Mutating a minibinder against HypA

A strand edge is chemically awkward to bind: its backbone needs precisely aligned hydrogen-bond partners, while the nonpolar side chains beside it need covering. That was the problem at this site on the hydrogenase maturation factor HypA from Aquificaceae. All structures and binding effects here were inferred by computation, and none was observed experimentally.

Target sequence: MHEFSIVQSLMGLIEKYVEEYNAKRVSRIVVSVGVLSGVEPHLLKIAFDTFKENTVADSAELILEIEKLTLRCLDCGMVSQKEELNVICPCCGSFNTIIEGGQDLLLKSLELEYEDEA

Starting binder: QKRVIDLEEESLIDLASKADVFRELLEQLEEALERNGGGSEREREQIEANLERIREEFIEILEELIEAQ

Predicted complex (target, then binder):
Amino acid sequence: MHEFSIVQSLMGLIEKYVEEYNAKRVSRIVVSVGVLSGVEPHLLKIAFDTFKENTVADSAELILEIEKLTLRCLDCGMVSQKEELNVICPCCGSFNTIIEGGQDLLLKSLELEYEDEA
Amino acid sequence: QKRVIDLEEESLIDLASKADVFRELLEQLEEALERNGGGSEREREQIEANLERIREEFIEILEELIEAQ
């Protein structure tokens, strides 16, 4: 399942940043999930919860922010967000559209914890 | 103490998964073209224009996949 592969990549990035910032662990992870990324959010969460044990993310909360499909219509000029996964302008019904959002899968932020305060 | 760091450019994208979604979009446009082939010329032209744009993106995704191997 590609969600497991994605979590492996995510854990690698987390470990890299924890080391770079000399932190002890991570407590919160924010990932933006575009609807066109091909990733199922709930499967990603399950995979993360499985892989996080005995890592720097063992107690971390994974927050998934869903990025909707954003279309710019070249006929009516409207920029729209929509829930349906098609490229039809929801304002005028035109097929002449450009995808402007919803296709990425991004690690947005990490909340790092440091030993010095304990 | 806790510190939040912003990581604006860290993509986790799986190119194969993205390619599958774009392939599905192409299939939808091709099906729309078949249904409207004898109807509105403007709608046909609109579908064809987007089909070409999405096809170009799909090819770019596939090329990047090949380069990653």
């Amino acid at each position: 399942m590609h969600e497991f592969s994605i979590v492996q990549s995510l854990m690698g990035l987390i470990e890299k940043y924890v080391e770079e910032y000399n932190a002890k662990r991570v407590s919160r992870i924010v990932v933006s999930v575009g609807v066109l990324s091909g990733v199922e959010p709930h499967l990603l969460k399950i995979a993360f919860d499985t892989f996080k044990e005995n890592t720097v993310a063992d107690s971390a909360e994974l927050i998934l922010e869903i990025e909707k499909l954003t279309l710019r219509c070249l006929d009516c000029g409207m920029v729209s967000q929509k829930e349906e996964l098609n490229v039809i302008c929801p304002c005028c019904g035109s097929f002449n559209t450009i995808i402007e959002g919803g296709q990425d899968l991004l690690l947005k932020s990490l909340e790092l914890e440091y030993e010095d305060e304990a | 103490q806790k510190r939040v760091i912003d990581l604006e450019e860290e993509s986790l994208i799986d190119l194969a998964s993205k390619a599958d979604v774009f392939r599905e979009l192409l299939e939808q446009l091709e099906e729309a073209l078949e249904r409207n082939g004898g109807g509105s010329e403007r709608e046909r032209e609109q579908i064809e224009a987007n089909l070409e744009r999405i096809r170009e993106e799909f090819i770019e995704i596939l090329e990047e996949l090949i380069e990653a191997q």

The binder paired its N-terminal strand with the target's, continued through a loop, and laid two helices against the target surface that includes Val87 and Phe95. Each candidate was made from, and compared with, the best design so far, the incumbent. Mutations always refer to the binder.

The first candidate, S11L, replaced a loop serine that grazed target Leu105 and Leu106. Predicted binding was essentially unchanged. The leucine packed on target Leu10, Val31 and Leu105 and made a backbone hydrogen bond to Leu105. However, binder Glu10 lost its hydrogen bonds and binder Glu9 took over at target Tyr17, suggesting that the loop had shifted and merely traded contacts.

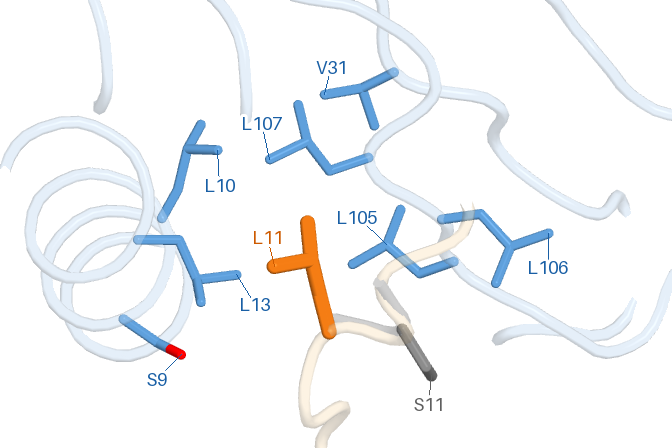
S11L near target Leu10, Val31 and Leu105, with the old side chain gray, the new one orange and target residues blue. These views use one predicted model apiece and draw its polar contacts as dashes; the text goes by what most predictions agree on, which may be fewer bonds.

E10F removed that loop glutamate, which packed on target Leu13 and Tyr17 and hydrogen-bonded to Tyr17 and the Leu107 backbone. It was predicted to impair binding. The phenylalanine touched only target Leu106, probably poor compensation for the lost hydrogen bonds.

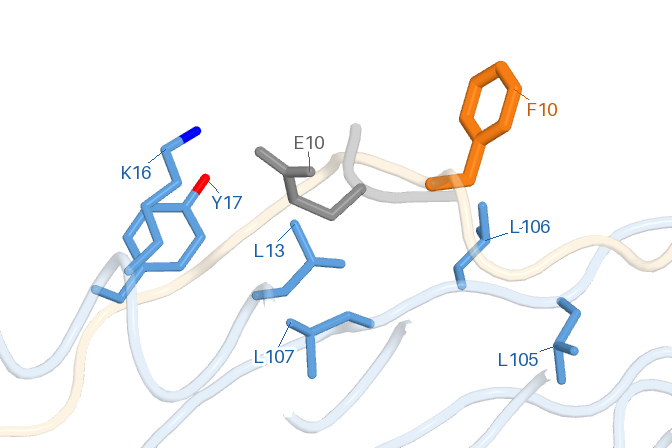
E10F with target Leu13, Tyr17, Leu106 and Leu107.

I13H, F22I and E57R came together. Binder Ile13 had packed on target Ser37 and Asp104, Phe22 on Ile99 and Gln103, and Glu57 had brushed Gln103. The combination was computed to be strongly unfavorable. Arg57 hydrogen-bonded to Gln103, but His13 and Ile22 made little contact, and binder Leu12 left target Ser9, Val31 and Leu107. Lost packing was a plausible cause, though no single mutation could be blamed.

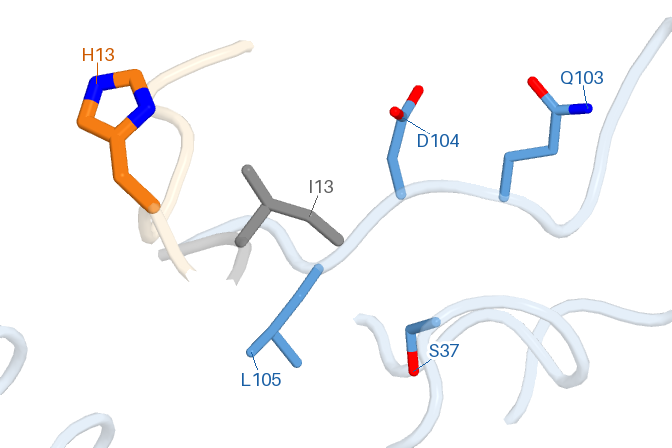
I13H with target Ser37, Gln103 and Asp104.

Another candidate changed Glu10 and Ile13 along with Lys18, a first-helix residue resting on target Gln103, through E10R, I13T and K18L. The computed effect was neutral. Arg10 formed a salt bridge with target Asp104, Thr13 hydrogen-bonded to the Leu105 backbone, and Leu18 still touched Gln103. Binder Leu12 lost some contacts, while binder Glu9 picked up the bonds to target Tyr17 and Leu107, which may explain why Glu10 was dispensable here.

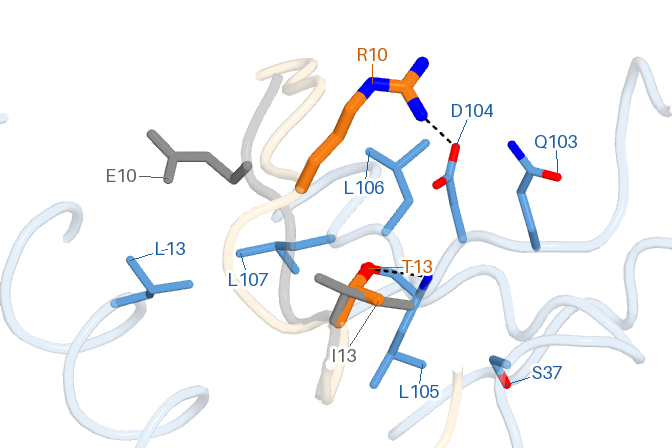
E10R and I13T with target Leu13, Asp104, Leu105 and Leu107.

I5T, V21I and E57F altered a strand isoleucine packed on target Tyr17, Tyr21, Leu110 and Leu112, a helix valine on Leu36, and the glutamate near Gln103. This candidate was predicted to bind far more weakly. No reliable complex emerged, leaving no contacts to inspect. Putting a small polar threonine in a nonpolar patch was one suspect, but it was never tested alone.

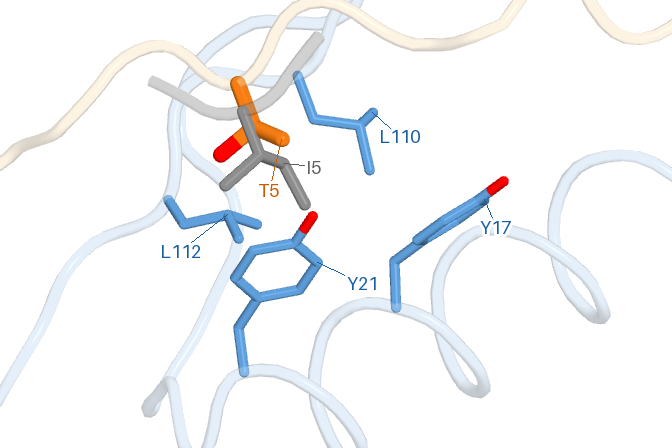
I5T with target Tyr17, Tyr21, Leu110 and Leu112.

In the second helix, R53Q replaced an arginine hydrogen-bonded to target Asn96 and the Thr97 backbone. A large loss of binding was predicted, and the binder could not be placed with confidence. Glutamine can donate hydrogen bonds, but perhaps lacked the reach or the charge.

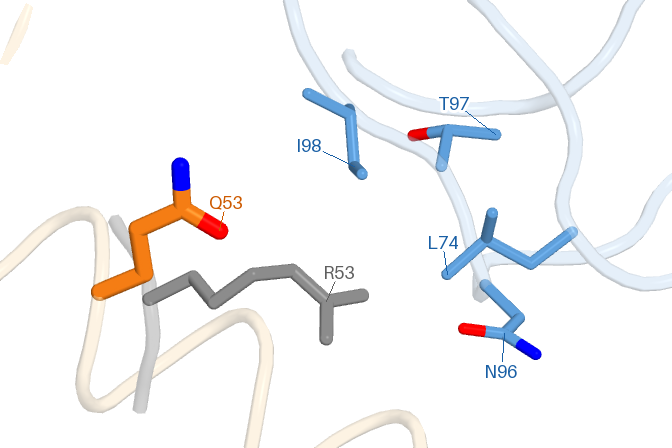
R53Q with target Asn96, Thr97 and Ile98.

R53Y put an aromatic ring in place of the same arginine, the partner of target Asn96 and Thr97. It too was computed to be very unfavorable, again without a dependable model. Both results suggested a need for arginine's long, flexible, charged hydrogen-bond donor.

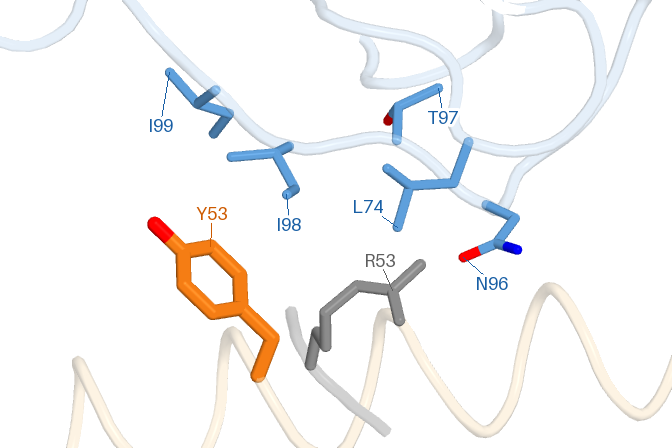
R53Y with target Asn96, Thr97, Ile98 and Ile99.

D14F changed a loop aspartate lying against target Ile6. It was predicted to impair binding severely. The ring packed on target His2 and Ile6, but binder Leu12 lost Ser9, Val31 and Leu107. The bulk may have pried the neighboring leucine from its seat.

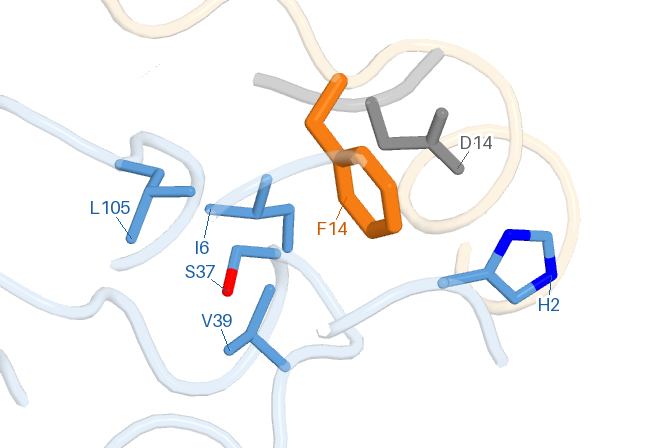
D14F with target His2 and Ile6.

E8R reversed the charge of a loop residue that only skimmed target Leu106 and Lys108. Predicted binding stayed about level. The arginine was just as peripheral, which probably explained the indifference.

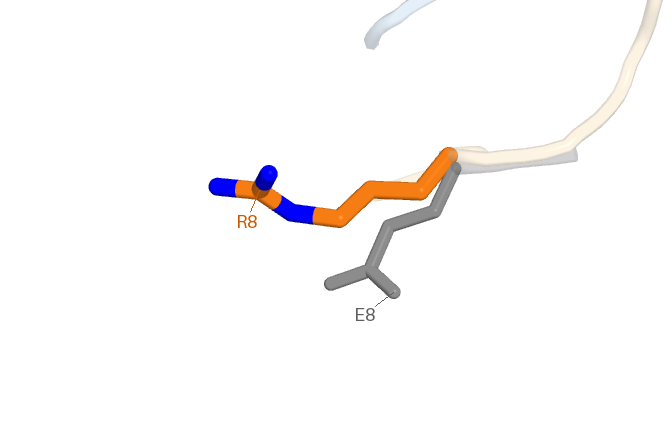
E8R, with no target residue close enough to be drawn.

L7F enlarged a strand leucine that packed on target Tyr17, Leu107, Ser109 and Leu110 and paired with the Lys108 backbone. It was predicted to improve binding and became the incumbent. The phenylalanine kept those contacts and also packed on Lys108, although binder Ile5 gave up packing on Tyr17 and Leu110. The broader ring probably filled this space between the target's helix and strand better.

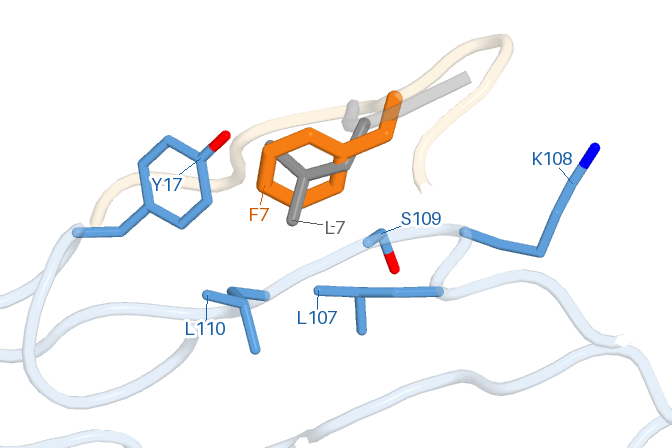
L7F with target Tyr17, Leu107, Lys108, Ser109 and Leu110.

E43R swapped a second-helix glutamate resting on target Phe95. The change was computed to be favorable and was carried forward with Phe7. The arginine still packed on Phe95, and binder Gln46 gained a hydrogen bond to that residue's backbone. A cation generally suits an aromatic face better than a carboxylate does, which may have contributed.

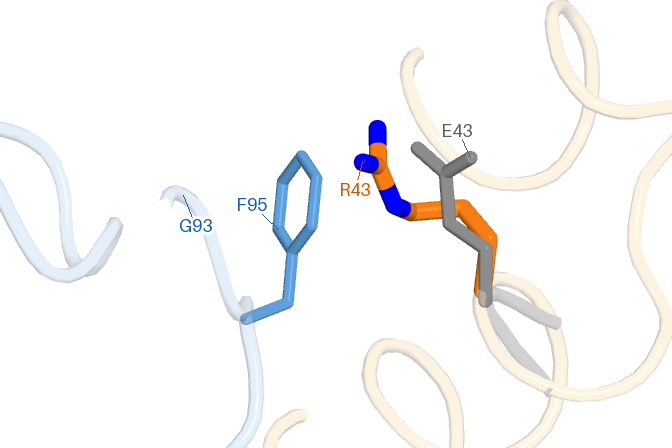
E43R with target Gly93 and Phe95.

A16E lengthened a first-helix alanine that had no consistent target contact. It made no appreciable difference to predicted binding. The glutamate reached target His2, but that touch apparently added little.

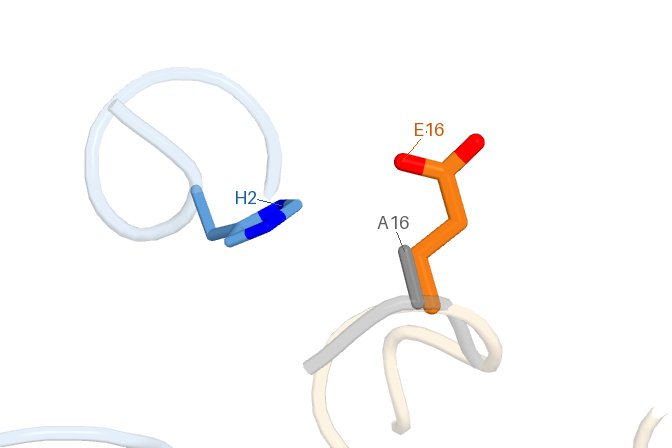
A16E with target His2.

Q46E charged a glutamine that packed on target Ser94, Phe95 and Asn96 and hydrogen-bonded to Asp75 and the Phe95 backbone. The prediction was roughly a tie. Glutamate kept the packing and the bond to Phe95 but now faced Asp75 with a like charge. Its similar shape may have mattered more than the lost bond.

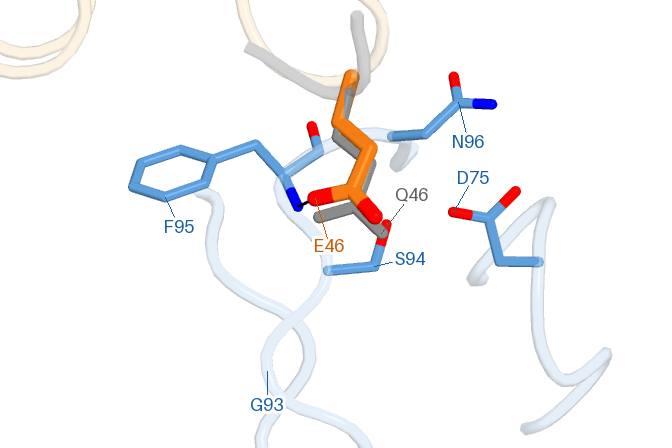
Q46E with target Asp75, Ser94, Phe95 and Asn96.

D14N, I47E and E57K were combined next. In the incumbent, Asp14 touched target His2 and Ile6, Ile47 packed on Phe95, and Glu57 barely reached Gln103. Much weaker binding was predicted. The replacements kept the same neighbors, but binder Ser17 lost its hydrogen bond to His2 and Gln46 loosened its hold on Ser94 and Phe95. A carboxylate against Phe95 could have been costly, though the individual effects were inseparable.

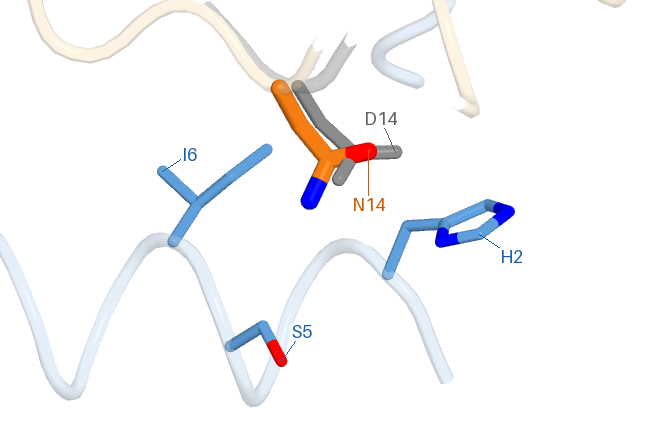
D14N with target His2, Ser5 and Ile6.

F22Y added a hydroxyl to the first-helix ring that packed on target Ile99. It was computed to be unfavorable. Tyrosine only grazed Ile99 and Gln103, perhaps because its polar tip kept the ring from settling on the nonpolar surface.

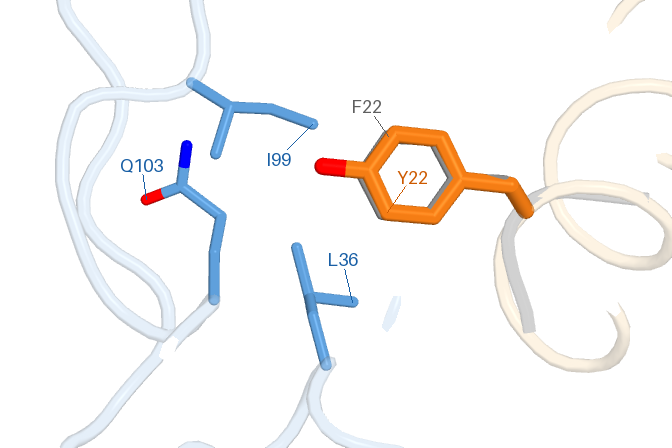
F22Y with target Leu36, Ile99 and Gln103.

R3Q, S17L and I54L spanned the strand and both helices. Arg3 had packed on target Tyr21 and paired with the Leu112 backbone, Ser17 had touched Gly38 and hydrogen-bonded to His2, and Ile54 had only brushed Ile99. This candidate was predicted to bind more tightly and became the incumbent. Gln3 kept the old contacts and added packing and a hydrogen bond with target Tyr114, Leu17 covered His2 and Gly38 without the hydrogen bond, and Leu54 reached Val87. Any of these could have supplied the gain.

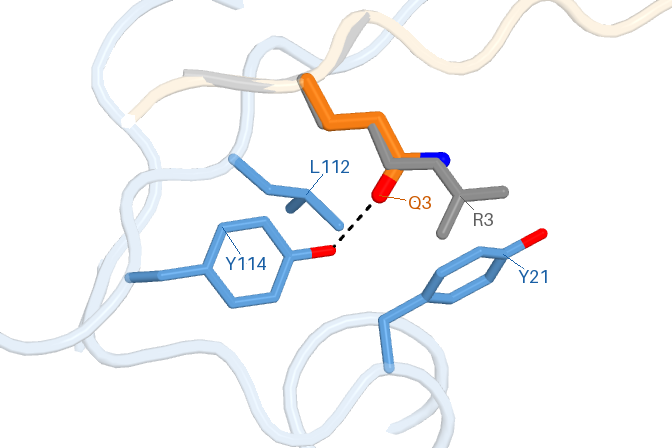
R3Q with target Tyr21, Leu112 and Tyr114.

S11G, I13K and N50K replaced the serine near target Leu105, the isoleucine on Ser37 and Asp104, and a second-helix asparagine hydrogen-bonded to Thr97 and the backbones of Phe95 and Thr97. Together they were predicted to impair binding greatly. Gly11 and Lys13 offered little contact, and binder Leu12 lost target Leu107. Lys50 packed on Val87 and Phe95 but kept only the Thr97 backbone bond, while binder Gln46 lost packing. Damage to the loop, the polar network or both could have been responsible.

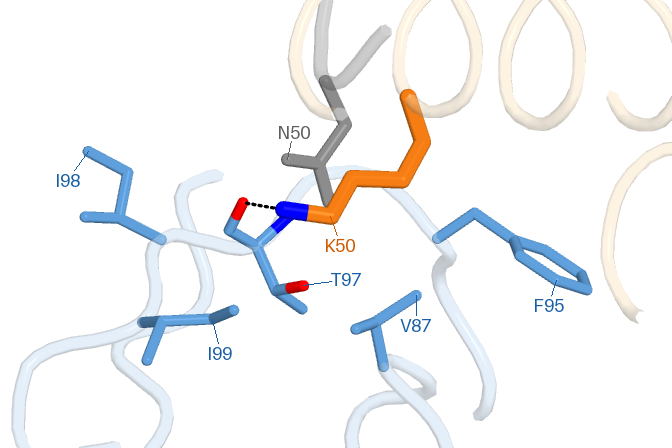
N50K with target Val87, Phe95 and Thr97.

K2R exchanged a strand lysine that formed salt bridges with target Glu111 and Glu113. Computed binding was about the same, so the incumbent stayed. Arginine made the same bridges, suggesting that either cation served.

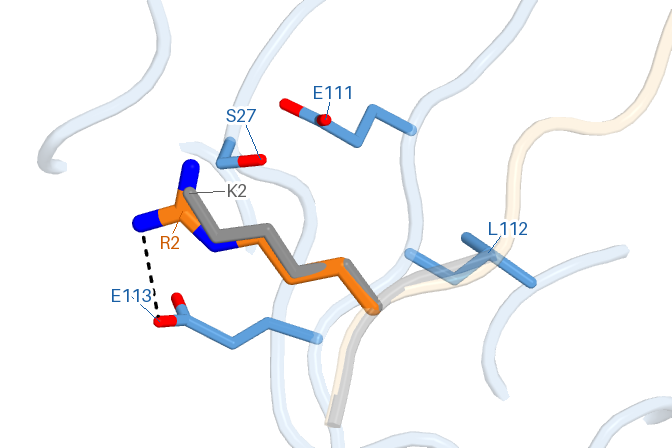
K2R with target Glu111 and Glu113.

The best design therefore carried R3Q, L7F, S17L, E43R and I54L. It was predicted to bind far more tightly than the start, with a confidently modelled interface in which binder Arg43 also hydrogen-bonded to the target's Gly93 backbone.

Final binder: QKQVIDFEEESLIDLALKADVFRELLEQLEEALERNGGGSERRREQIEANLERLREEFIEILEELIEAQ

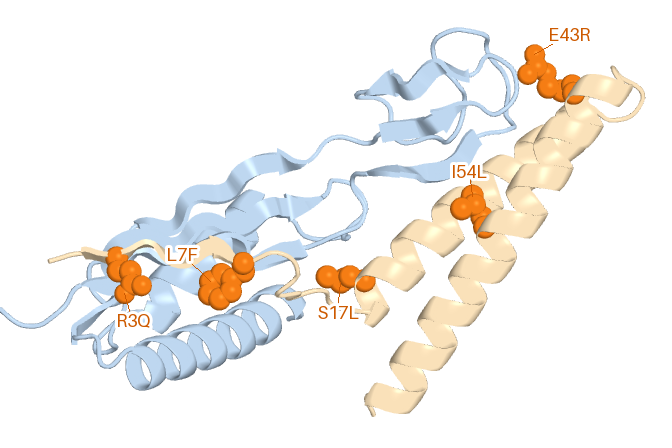
The final complex, with the target pale blue, the binder pale orange and the side chains that differ from the start as orange spheres.

Overall, the predictions favored a binder strand paired along target Lys108 to Tyr114, with a cation at binder position 2, nonpolar Ile5 and an aromatic ring at 7. In the loop, they favored a glutamate bonded to target Tyr17 and Leu12 seated against Leu107, a contact lost in several of the poorest candidates. On the helices, they favored Phe22 on target Ile99, Arg43 on Phe95 and, especially, Arg53 at Asn96 and Thr97. Ile47 and Asn50 looked worth keeping, and Gln3, Leu17 and Leu54 worth adopting, though all were judged only in combinations. Binder positions 8, 16 and 46 tolerated the charge changes tried. The predictions argued against phenylalanine at 10 or 14, tyrosine at 22, and glutamine or tyrosine at 53.